User: How can an antibody grip a site that mixes exposed aromatic rings and methionines with acids and amides? The target is a glyoxalase/fosfomycin resistance/dioxygenase domain-containing protein from Bacteroidota.

Target sequence: MGFKLNPGNNVYIMLQPDTRKETKQLFDALAKGGVVEQDLQDMFWGDYYGSCKDKFGVQWMFNCTEKK

Starting antibody Fv: VH: EVQLVESGGGLVQPGGSLRLSCAASGFSSLVIFMNWVRQAPGKGLEWVSYIDSILGRTYYADSVKGRFTISRDNAKNSLYLQMNSLRAEDTAVYYCARLEYDPPNGGISAHWGQGTLVTVSS VL: DIQLTQSPSSLSASVGDRVTITCQASQDISSYLNWYQQKPGKAPKLLIYDASKLQTGVPSRFSGSGSGTDFTFTISSLQPEDIATYYCQQMSSDGTVTFGGGTKVEIK

Advisor: It must cover greasy surfaces without stranding polar groups. Initially, its heavy-chain loops surround target W45, while both chains meet target F44. Numbering runs sequentially along each chain. Every structure and every gain or loss described here is computed, not measured.

User: Is light-chain Y32E likely to hurt the interaction?

Advisor: Yes, the predicted loss is large. This CDR-L1 tyrosine lies against target F44, and with glutamate the antibody cannot be placed reliably. A carboxylate probably makes a poor partner for that ring.

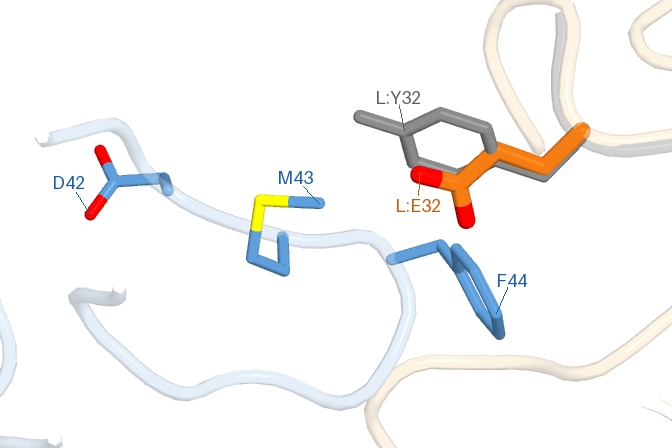
Light-chain Y32E on the earlier pose near target D42, M43 and F44, with old side chains gray, new ones orange and target residues blue. Throughout, dashed lines are the polar contacts of just the one model drawn; the text goes by what most predictions agree on, which may be fewer bonds.

User: Does heavy-chain L30V make this a weaker binder?

Advisor: No, a stronger one in the prediction, and it becomes the baseline. The CDR-H1 leucine rests on target Y12 and M61, whereas the shorter valine makes no lasting contact. These contacts do not explain the gain.

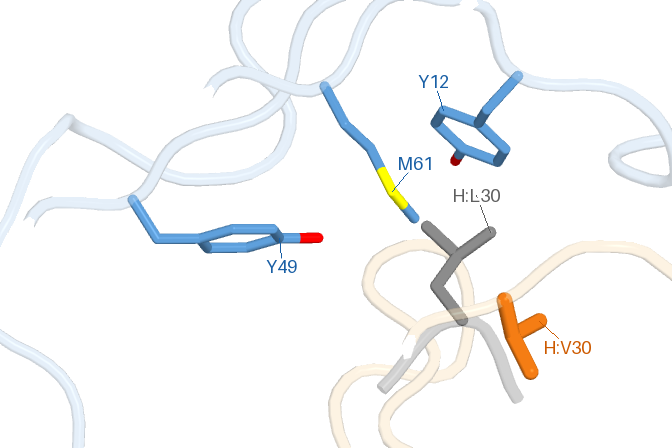
Heavy-chain L30V with target Y12, Y49 and M61.

User: True or false: combining heavy-chain I54V and Y101Q with light-chain S92A gives looser predicted binding than the baseline.

Advisor: True, far looser. Heavy-chain I54, in CDR-H2, covers target W45 and N63. Heavy-chain Y101, in CDR-H3, contacts target M43, W45 and Y49 and hydrogen-bonds to Q38. Light-chain S92 only grazes target F44. No dependable arrangement emerges, perhaps because hydrophobic surface is lost, though no replacement is isolated.

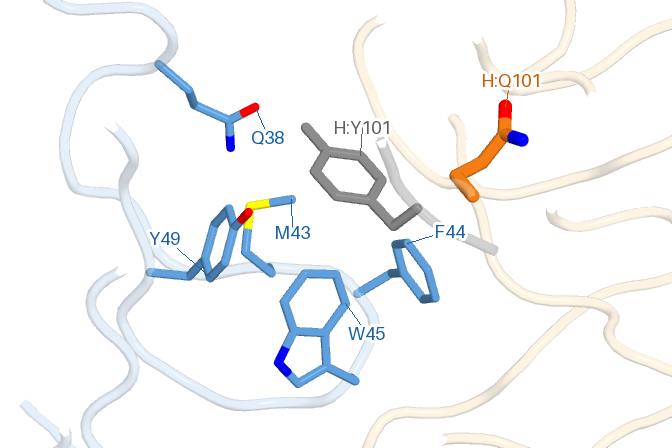
Heavy-chain Y101Q on the earlier pose, with target Q38, M43, F44, W45 and Y49.

User: What do heavy-chain V31I and Y101F do to the strength of the complex?

Advisor: They are predicted to strengthen it, and both join the baseline. In CDR-H1, isoleucine keeps valine's contacts with target W45, Y49 and M61 and also reaches M14. Phenylalanine gives up the hydrogen bond to target Q38 but retains the ring's packing. Heavy-chain I54 also gains target M14, and heavy-chain P103 gains target Y12. Fuller nonpolar coverage may explain the pair's advantage.

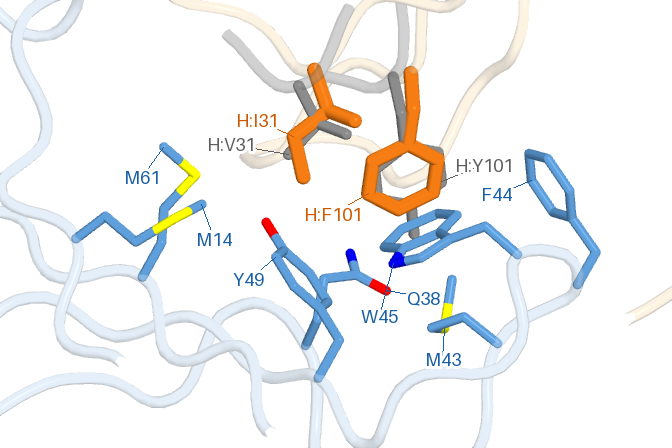
Heavy-chain V31I and Y101F with target M14, Q38, M43, F44, W45, Y49 and M61.

User: Are heavy-chain F101E and P104L likely to hurt?

Advisor: Yes, severely in the prediction, which settles on no clear binding mode. In the baseline, these CDR-H3 residues meet target M43, W45 and Y49, and target Y12, respectively. Charge in a hydrophobic patch is a plausible cause, but removing proline could also loosen the loop.

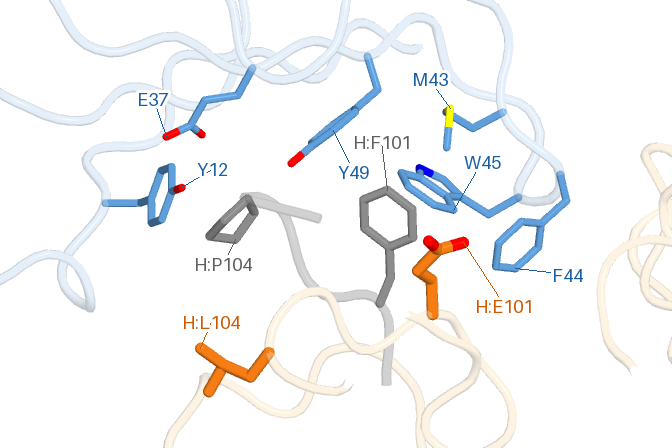
Heavy-chain F101E and P104L on the earlier pose, with target Y12, E37, M43, F44, W45 and Y49.

User: Does heavy-chain I54Q weaken binding?

Advisor: Yes, it is modelled as weaker. Isoleucine touches target M14, W45 and N63. Glutamine keeps M14 and adds a backbone hydrogen bond to target Q16, but loses the others. That bond apparently cannot repay the lost packing.

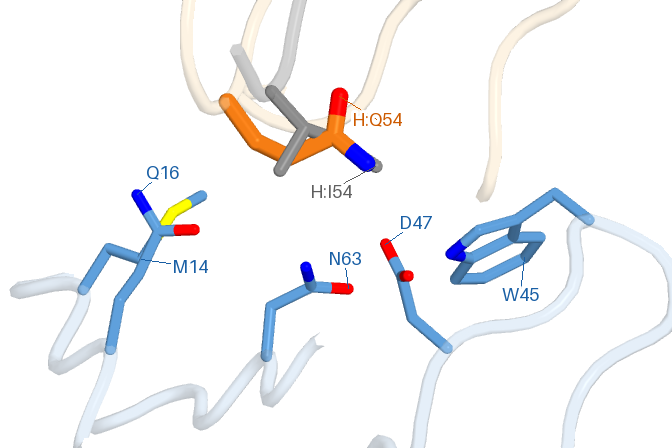
Heavy-chain I54Q with target M14, Q16, W45, D47 and N63.

User: True or false: the design with heavy-chain S29Q and P103K should bind less tightly than the baseline.

Advisor: True, much less tightly by prediction. Position 29, in CDR-H1, skims target N10 either way. The CDR-H3 proline sits against target Y12 and M61, its backbone hydrogen-bonding to target Q38. Lysine holds none of these, and heavy-chain P104 loses Y12 too. A flexible, charged side chain probably suits this surface poorly, though glutamine may contribute.

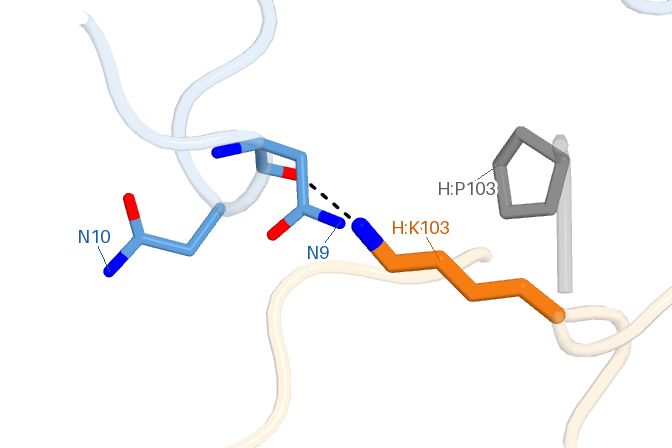
Heavy-chain P103K, with the old binder laid onto the new pose near target N9 and N10.

User: What do heavy-chain I31V, R57G and P103S do to the complex?

Advisor: They greatly weaken it in the model, leaving its geometry uncertain. The replacements shorten the side chain reaching target M14, remove CDR-H2's salt bridge to target D47, and take away the proline against target Y12 and M61. Earlier baselines accommodate valine, so suspicion falls more on the other changes.

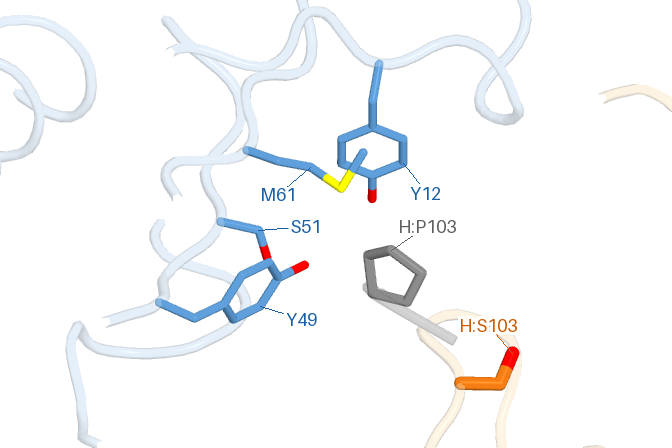
Heavy-chain P103S on the earlier pose, with target Y12, Y49, S51 and M61.

User: Are heavy-chain S29M and F101Y with light-chain S92Y likely to hurt?

Advisor: Yes, a large loss is expected, and no trustworthy placement is found. Tyrosine at heavy-chain 101 already fits against target M43, W45 and Y49 in earlier baselines. Both serines only brush the target, heavy-chain S29 at N10 and M61 and light-chain S92 at F44, so larger residues may crowd those edges.

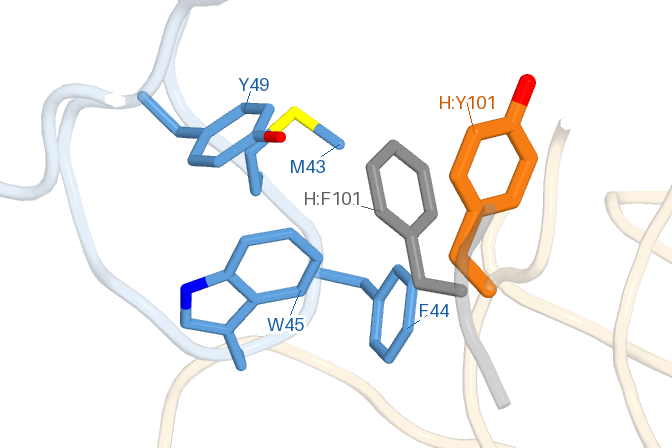
Heavy-chain F101Y on the earlier pose, with target M43, F44, W45 and Y49.

User: Do heavy-chain S29E and P103V with light-chain S93R make a weaker binder?

Advisor: Yes, weaker as computed. Glutamate makes no persistent contact. Valine preserves proline's packing on target Y12 and M61 but not the backbone bond to Q38. In CDR-L3, arginine touches target G46, while serine's backbone-to-backbone bond with target F44 disappears. Heavy-chain I31 also loses target M61, and heavy-chain I54 loses target M14, suggesting a generally looser fit.

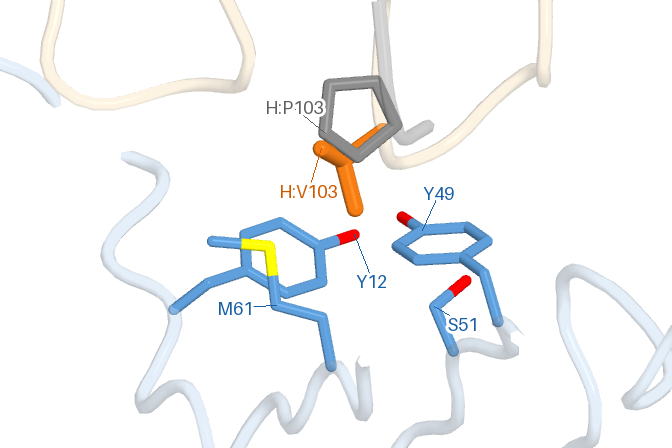
Heavy-chain P103V with target Y12, Y49, S51 and M61.

User: True or false: heavy-chain S29E and G106S with light-chain S92Y should bind less tightly than the baseline.

Advisor: True, with a steep predicted drop and no convincing docking. The original residues lightly touch target N10 and M61, Q38, and F44, respectively. Light-chain S92Y again accompanies a large loss, hinting at crowding, but it never appears alone, and CDR-H3 may need its flexible glycine.

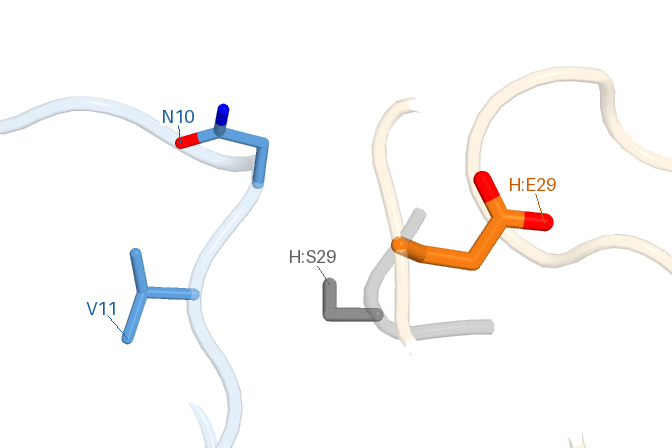
Heavy-chain S29E on the earlier pose, with target N10 and V11.

User: What do heavy-chain P104Q and N105W with light-chain S93W do to the complex?

Advisor: They sharply weaken it in the prediction, leaving the antibody's position unresolved. Originally, the proline leans on target Y12, the asparagine grazes target Q38, and the serine's backbone bonds to target F44. Bulky tryptophans may not fit these loops, and losing proline may compound that.

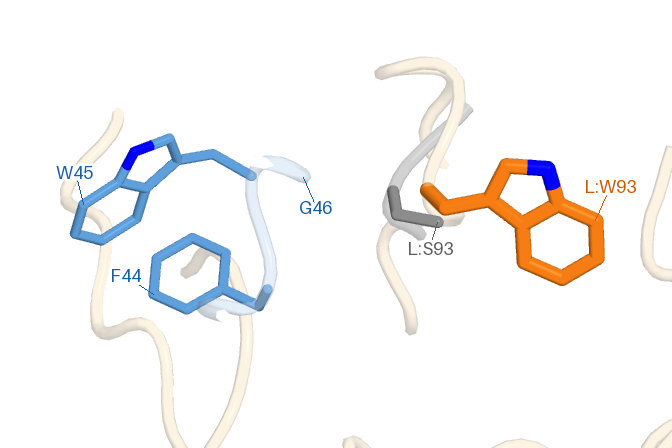
Light-chain S93W on the earlier pose, with target F44, W45 and G46.

User: Is heavy-chain S29P with light-chain S30V and G95R likely to hurt?

Advisor: No, the combination is predicted to help, and all three enter the baseline. Proline settles against target N10, which serine only skims. Light-chain position 30 makes no regular contact either way. In CDR-L3, arginine replaces a non-contacting glycine, forming a salt bridge with target D47 and hydrogen bonds to the backbone of W45 and G46. That complementarity is an attractive explanation, but its share is not isolated.

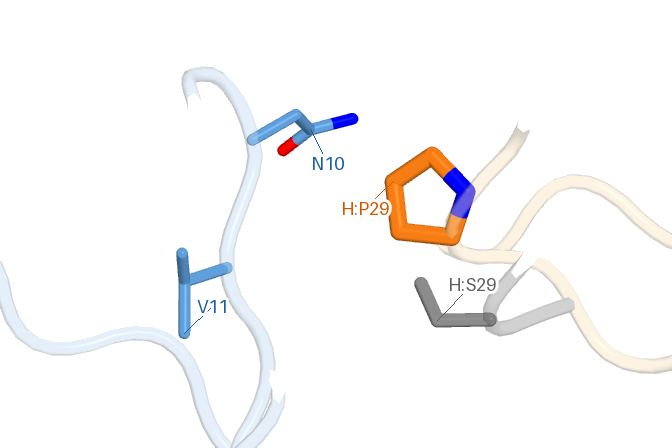
Heavy-chain S29P with target N10 and V11.

User: Does heavy-chain G106N make a weaker binder?

Advisor: Yes, predicted binding weakens. Asparagine packs against and hydrogen-bonds to target Q38, which glycine scarcely reaches, and heavy-chain I54 gains a backbone bond to target Q16. However, heavy-chain P103 loses the backbone bond it makes to target S51 in this baseline. The new contacts may come at the cost of shifting CDR-H3.

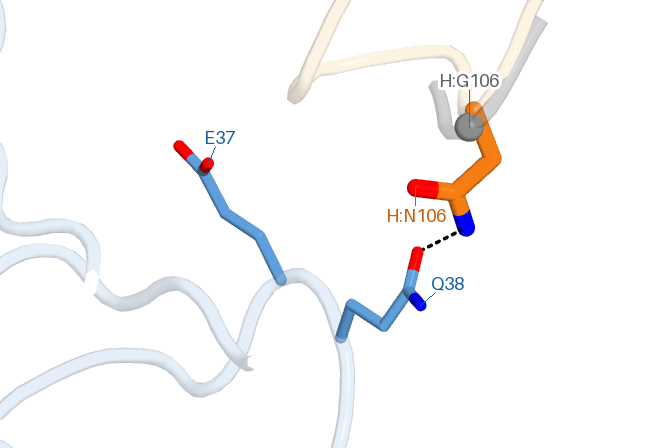
Heavy-chain G106N with target E37 and Q38.

User: True or false: heavy-chain I54L with light-chain Y32L should bind less tightly than the baseline.

Advisor: True, far less tightly in the model. Heavy-chain L54 keeps target W45 and N63 but misses M14, while light-chain L32 still meets target F44. Heavy-chain I31 also loses M14, and heavy-chain P103 loses its bond to target S51. Shape appears to matter beyond hydrophobicity.

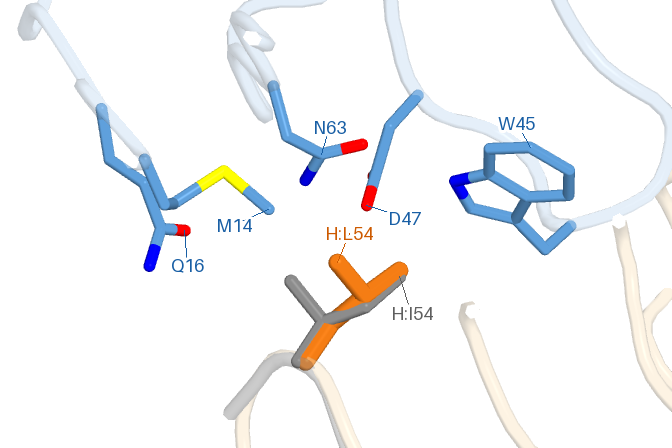
Heavy-chain I54L with target M14, Q16, W45, D47 and N63.

User: What does light-chain Y32L alone do to the complex?

Advisor: It weakens the modelled complex, though less than the pair does, implying that heavy-chain I54L adds its own cost. Leucine still touches target F44, but heavy-chain I31 loses target M14. Tyrosine's flat ring may seat the antibody better.

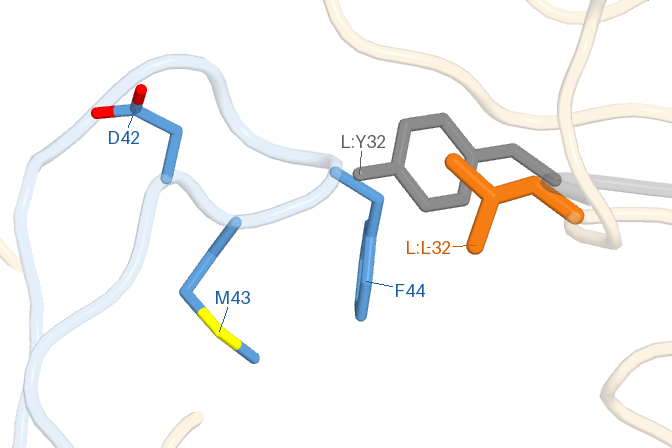
Light-chain Y32L with target D42, M43 and F44.

User: Which design comes out best, and what does this target want?

Advisor: The best carries heavy-chain S29P, L30V, V31I and Y101F with light-chain S30V and G95R. Its predicted binding is far better than the start's, with moderate confidence in the interface.

Final sequences: VH: EVQLVESGGGLVQPGGSLRLSCAASGFSPVIIFMNWVRQAPGKGLEWVSYIDSILGRTYYADSVKGRFTISRDNAKNSLYLQMNSLRAEDTAVYYCARLEFDPPNGGISAHWGQGTLVTVSS VL: DIQLTQSPSSLSASVGDRVTITCQASQDIVSYLNWYQQKPGKAPKLLIYDASKLQTGVPSRFSGSGSGTDFTFTISSLQPEDIATYYCQQMSSDRTVTFGGGTKVEIK

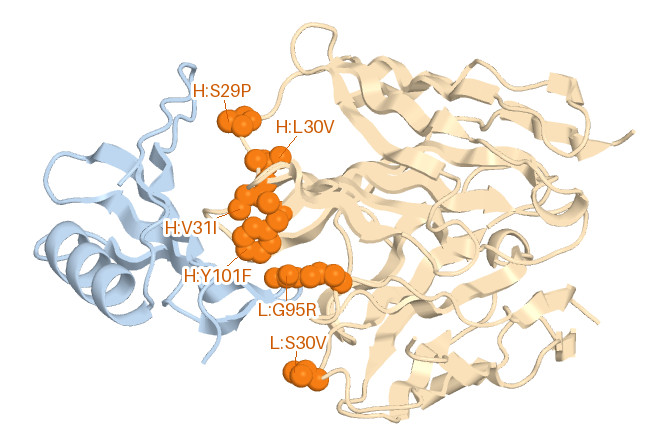
The whole final complex, with the target pale blue, the binder pale orange and side chains differing from the start as orange spheres.

The predictions favor close-fitting nonpolar side chains over target M14, M43, W45, Y49 and M61, supplied by heavy-chain I31, I54 and aromatic F101. Target F44 is enclosed by heavy-chain F33, L99 and I108 and light-chain M91 and Y32, where tyrosine beats leucine and glutamate. Heavy-chain prolines 103 and 104 cover target Y12, with compact P29 and V30 in CDR-H1.

Polar contacts are favored at the rim: heavy-chain R57 and light-chain R95 pair with target D47, and light-chain S93 bonds to the target backbone. The predictions argue against charge on the hydrophobic patch and against trading packing for a hydrogen bond. They also favor keeping glycine at heavy-chain 106 and, more tentatively, avoiding bulk at light-chain 92 and 93.